Scientist: The target is an IDEAL domain-containing protein from Metabacillus fastidiosus, and the binder is a nanobody.

Target: MSQNFIVMKPFAHQIDCFCPDSIHAELLTINKQDIIKMTNECKFVDNNGWYSLIIINDESSFYIANEDLDMYVKQEKIISVLDIELKINYLKFSINQSLDKHDKVSFLKFTKELNDLRVFNTILNTM

Starting nanobody: QVQLVESGGGLVQPGGSLRLSCAASGFTFRYYDMNWYRQVPGQGLEWVTSISQSGKTKYADSVKGRFTVSRDNPKSTVSLQMNSLKPEDTGVYYCMALVRGLPGLNHWGQGTQVTVSS

In silico complex, binder last:
């Protein structure tokens, strides 16, 4: 149930609140390298589906529709920690394979892809 | 059952101090931002202070420097230390667990009365 995501591209997410004032509703800017932690708390909302309680950057929490999380994954705005780890391992394997085959085009491609993921190394090492 | 129970209210002279406490149960306390609100008779609810799930605090201008909010996640409590109290601080103080992003209501306590009077 619990899983974490890393933000790949910046985006905005509207957070609504049924509050006596407007100070808790916000249009949250979510930035590259932000960490989204899933909690195990969820609620079903009639006609809207499942919502999950998430925590961004260990700072604040709010409920988000699971459909919105799925959309953000499909739009490549976020990636699960498991998926990025699998991608790094695949790229390392593919680089070694391209060296064994003397395939310069694949080697350069996979090396560039792995290098582009280096910005996330600090986050992955501290998780 | 979600439950928030405030305590520590009472009668105090101007310049005095009180410490309010809010005991939480029925939910995973450490995941939620917590708030204190107050109601002065004849007025709506006024936001007083917030403490995030990670411990970051915010205060209304009227209480900055006098009030301190804190939380104890293992004990599922949030506290409000109120110093240098003024008659205008008189009201019913409510603890609230903030639930954002979900159609529905936040979780509120029953309130505790604070009266600042000579």

Where do they meet?

Colleague: On target strands that include E41, Y51, I55 and Y63, and on loops that include D16 through D21 and H24. Numbering is sequential along each chain, with no antibody scheme. The structures are modeled, so every effect on binding is a prediction too.

Scientist: What does R100P do in the first round?

Colleague: The binder's R100, in CDR3, touches target I15, C17 and H24, forms a salt bridge with E26, and hydrogen-bonds to the backbones of H24, S61 and Y63. Proline ranks worse. Only the backbone bond to Y63 survives, probably because proline lacks arginine's reach and charge.

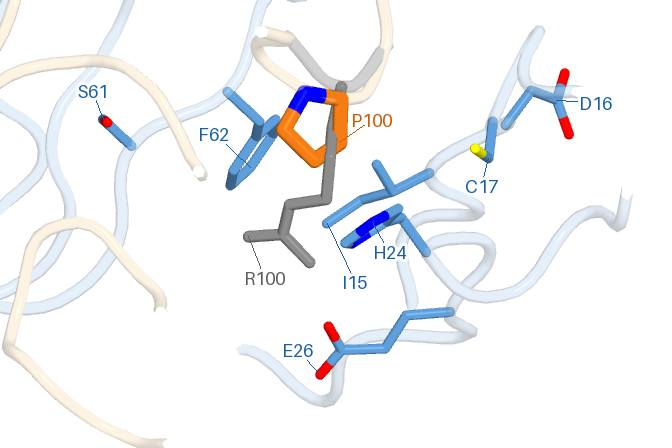
R100P near target I15, C17, H24 and E26, with the old side chain gray, the new one orange and target residues blue. Dashes in these pictures mark polar contacts in a single prediction; some don't hold up in repeat predictions, and the text doesn't count them.

Scientist: What about Q53N, in CDR2?

Colleague: Q53 hydrogen-bonds to the backbone of target D58 and rests against E59. The ranking is about the same, so the starting design stays. The shorter asparagine only grazes E59, S60 and S61, suggesting that glutamine's hydrogen bond adds little.

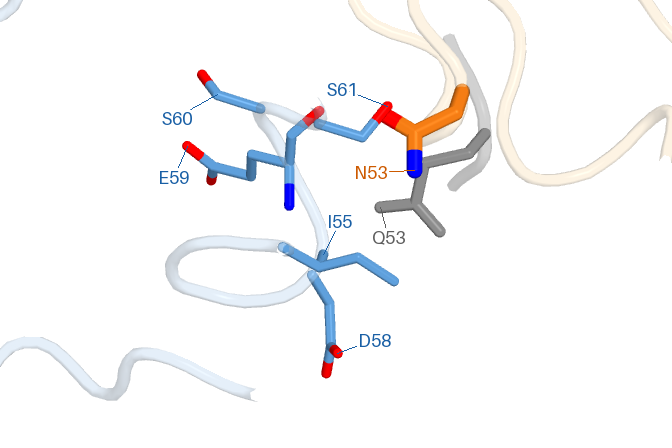
Q53N beside target D58, E59, S60 and S61.

Scientist: And Q53F, replacing that same glutamine beside target D58 and E59?

Colleague: The predicted effect is positive, making this the best design so far. Phenylalanine gives up the hydrogen bond but lies against target I55 and D58 through S61. Broader nonpolar contact seems to suit this patch.

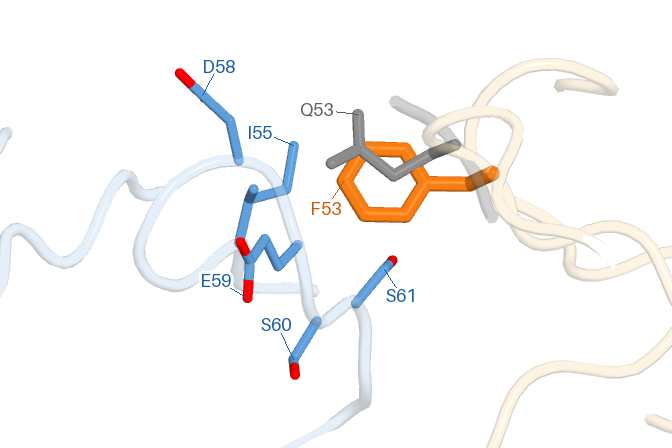
Q53F with target I55 and D58 through S61.

Scientist: With F53 in place, how does G101W fare?

Colleague: G101, in CDR3, makes a backbone-to-backbone hydrogen bond with target D16. Tryptophan ranks far worse, and the binder cannot be placed reliably. The loop may need glycine's small size or flexibility to approach so closely.

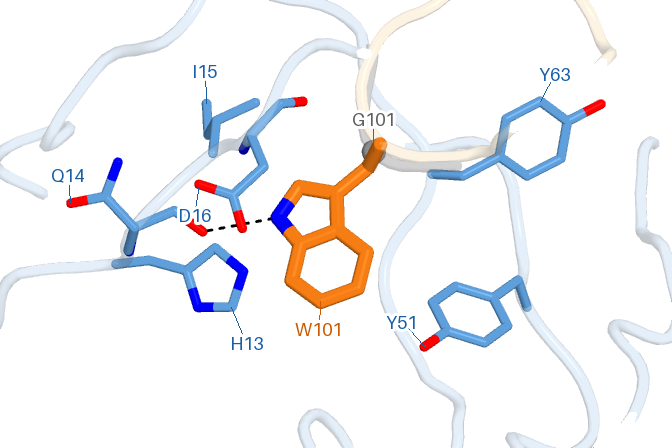
G101W near target I15, D16, Y51 and Y63.

Scientist: What happens with R100Q?

Colleague: Arginine here touches target I15, C17 and H24 and pairs with E26. The predicted effect is negative. Glutamine keeps I15, C17 and the backbone bond to Y63, but loses H24 and the salt bridge, as might be expected of a shorter, neutral side chain.

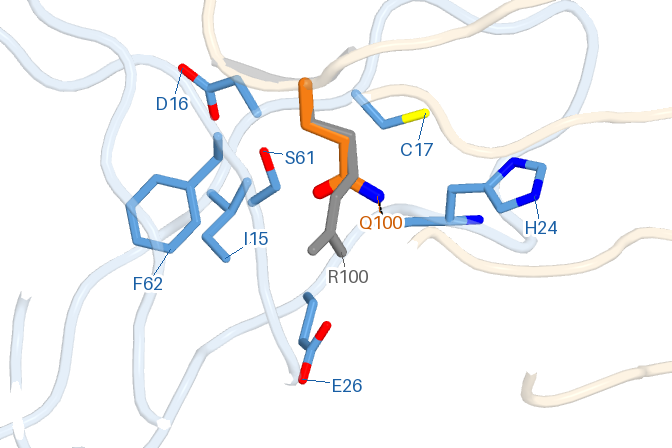
R100Q among target I15, C17, H24 and E26.

Scientist: How about L102P, further along CDR3?

Colleague: L102 sits against target K43, V45, Y51 and Y63. This change ranks worse than the best design so far. Proline retains only V45 and Y51, so its compact ring probably covers too little of this largely hydrophobic surface.

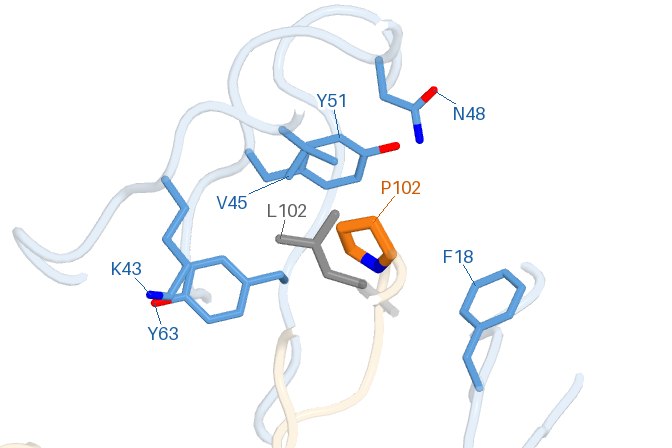
L102P with target K43, V45, Y51 and Y63.

Scientist: And L102D, given that leucine's neighbors include target K43?

Colleague: It ranks worse. Aspartate forms a salt bridge with K43 and touches Y63, but loses V45 and Y51. The charge pair apparently cannot repay the lost hydrophobic contact and the cost of taking a carboxylate out of water.

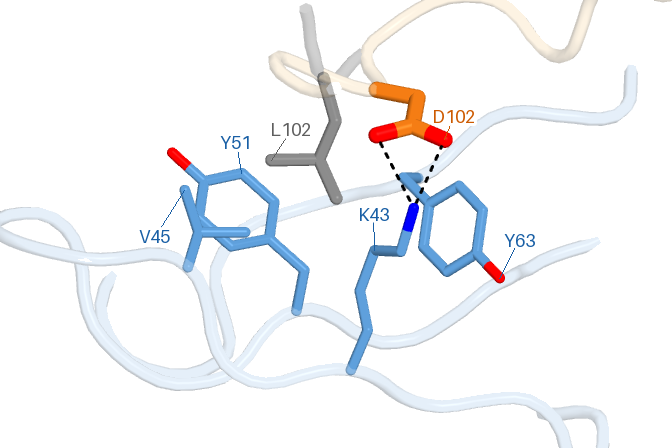
L102D beside target K43, V45, Y51 and Y63.

Scientist: What does L102F do at that same patch?

Colleague: Its predicted effect is positive, and Q53F+L102F becomes the best design so far. Phenylalanine meets target K43, V45, Y51 and Y63, just as leucine does. The partners alone don't explain the gain, though a larger, aromatic side chain may fit the tyrosines better.

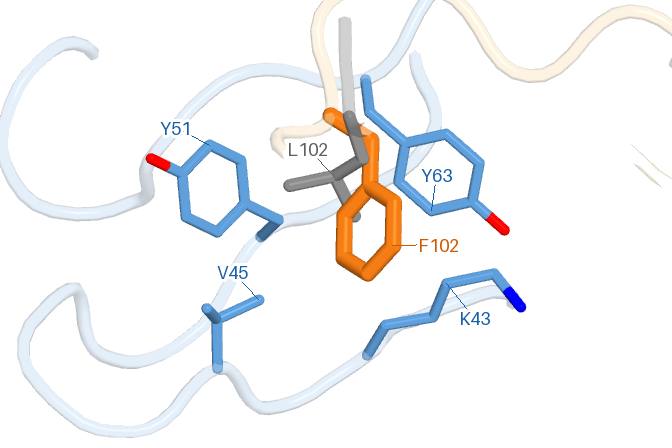
L102F among target K43, V45, Y51 and Y63.

Scientist: From there, what about L98W?

Colleague: L98, in CDR3, leans on target H24. With tryptophan, the design ranks far worse. The new ring finds no stable contact, while binder N35 loses its hydrogen bond to target H24 and binder Y37 loses contact with target P20. The extra bulk probably disturbs how this target loop is seated.

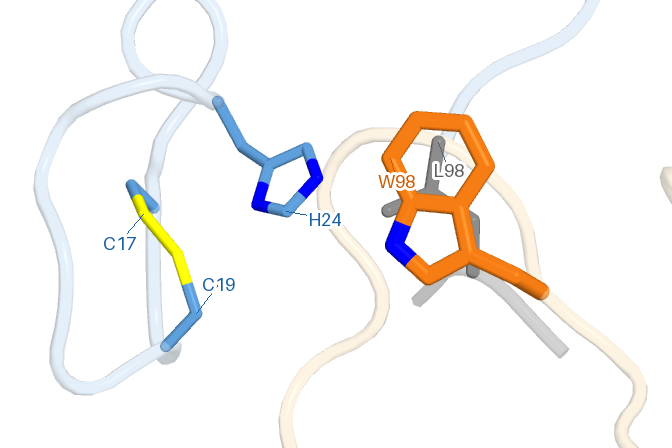
L98W near target C17, C19 and H24.

Scientist: How does R100H compare?

Colleague: Arginine still touches target I15 and C17, pairs with E26 and bonds to the target backbone. The predicted effect is strongly negative, with no dependable structure to inspect. Histidine is shorter and mostly uncharged, so it likely cannot span those partners.

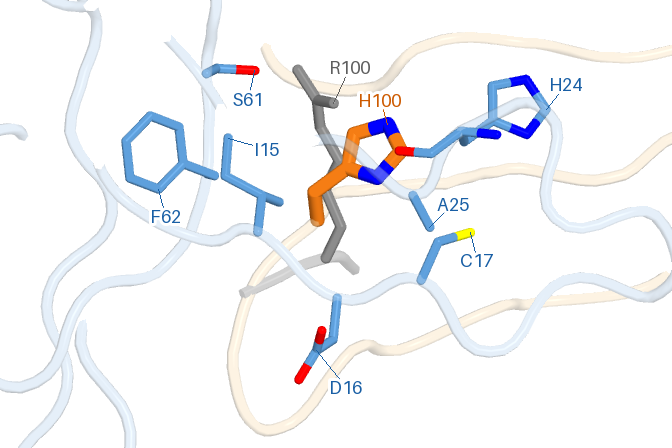
R100H with target I15, C17, H24 and S61.

Scientist: What about T28G, in CDR1?

Colleague: T28 touches target E41 and hydrogen-bonds to it through both side chain and backbone. Glycine ranks far worse. It holds no lasting contact, and binder Y32 also loses its bonds to target E41 and Y63 and its contact with L53. Threonine may help keep CDR1 in position.

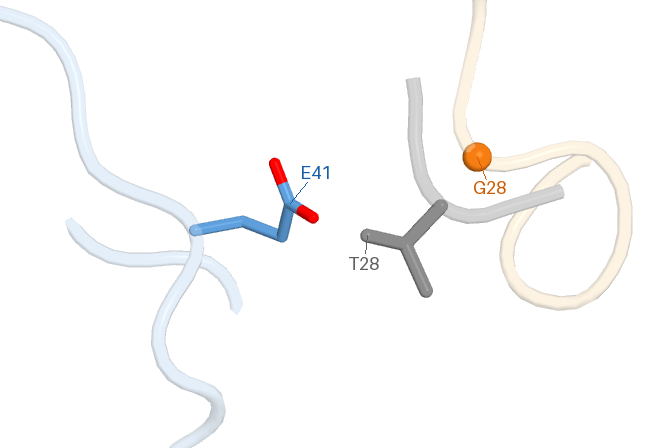
T28G beside target E41.

Scientist: And F53I?

Colleague: F53 covers target I55 and D58 through S61. Isoleucine ranks better, so the best design so far now carries I53 and F102. It keeps those contacts except S60. That doesn't explain the improvement, but a branched hydrophobic side chain may fit more comfortably than a ring.

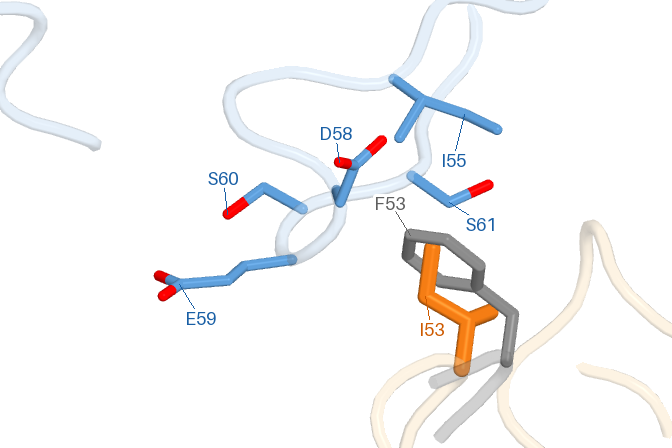
F53I against target I55 and D58 through S61.

Scientist: What does Y31H do?

Colleague: Y31, in CDR1, touches target T39, E41, L53 and I55, and its backbone bonds to S61. The predicted effect is roughly neutral, so tyrosine stays. Histidine trades packing against E41 for a hydrogen bond to it and keeps the rest, plausibly an even exchange.

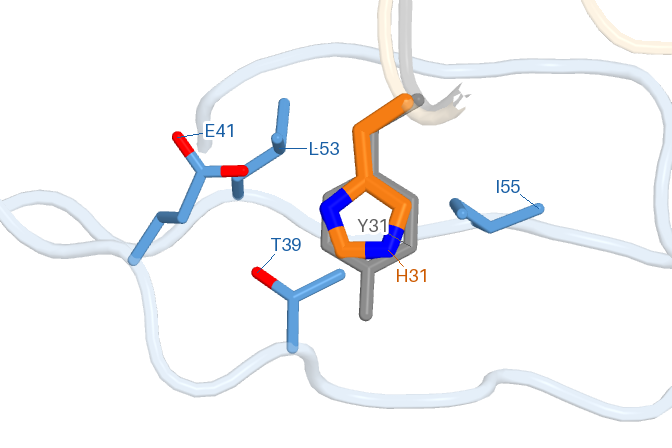
Y31H among target T39, E41, L53 and I55.

Scientist: How does the round with G104A go?

Colleague: G104, in CDR3, only brushes target F18. The change ranks far worse. Alanine makes no persistent contact, and binder Y32 loses its hold on target E41, L53 and Y63. Local contacts don't account for so large an effect; perhaps glycine permits a loop shape that alanine strains.

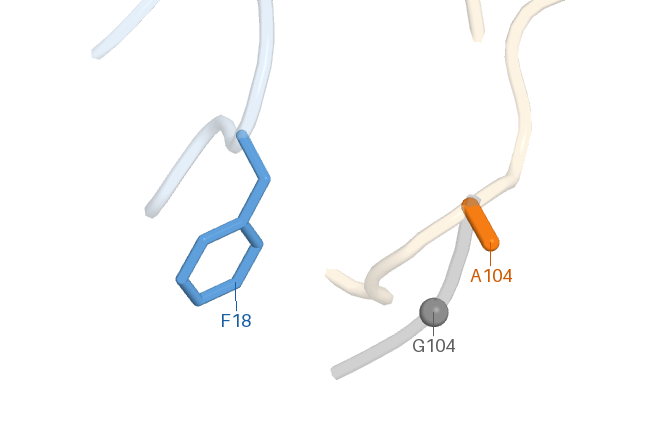
G104A near target F18.

Scientist: And R100A?

Colleague: Arginine now lies against target I15, C17 and F62, with its E26 salt bridge and backbone bonds intact. Alanine has a strongly negative predicted effect. No trustworthy arrangement emerges, presumably because a methyl group cannot replace that network.

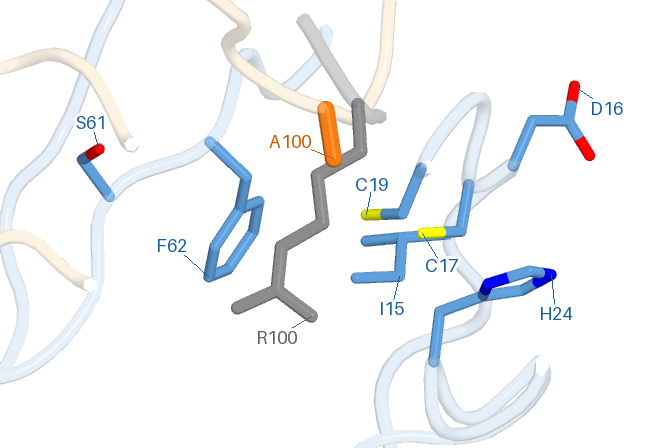
R100A with target I15, C17, H24 and F62.

Scientist: Which design is best overall?

Colleague: Q53I+L102F, which ranks far better than the start and has a confidently predicted interface.

Its sequence: QVQLVESGGGLVQPGGSLRLSCAASGFTFRYYDMNWYRQVPGQGLEWVTSISISGKTKYADSVKGRFTVSRDNPKSTVSLQMNSLKPEDTGVYYCMALVRGFPGLNHWGQGTQVTVSS

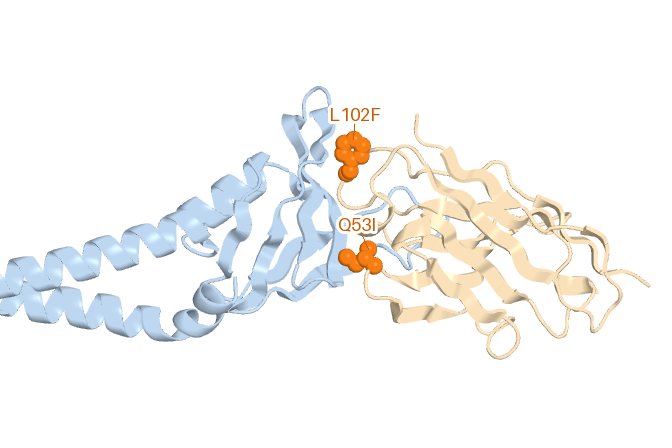
The whole final complex, with the target pale blue, the binder pale orange and the side chains of Q53I+L102F as orange spheres.

Scientist: So what does this target want from a binder?

Colleague: The predictions favor arginine at binder position 100, reaching target E26 and nearby backbone. They favor hydrophobic side chains at 53 and 102: of those tried, isoleucine beside target I55 and phenylalanine against target V45, Y51 and Y63. Binder T28 is worth keeping for target E41, and binder L98 for target H24, while position 31 accepts tyrosine or histidine. The binder's framework residues Y37, L45, W47 and W108 meet the target loop around P20, though no round varies them.

The predictions argue against shortening and neutralizing R100, putting proline or aspartate at 102, reducing T28 to glycine, enlarging L98 to tryptophan, or adding side chains at G101 and G104, where only tryptophan and alanine, respectively, are tried.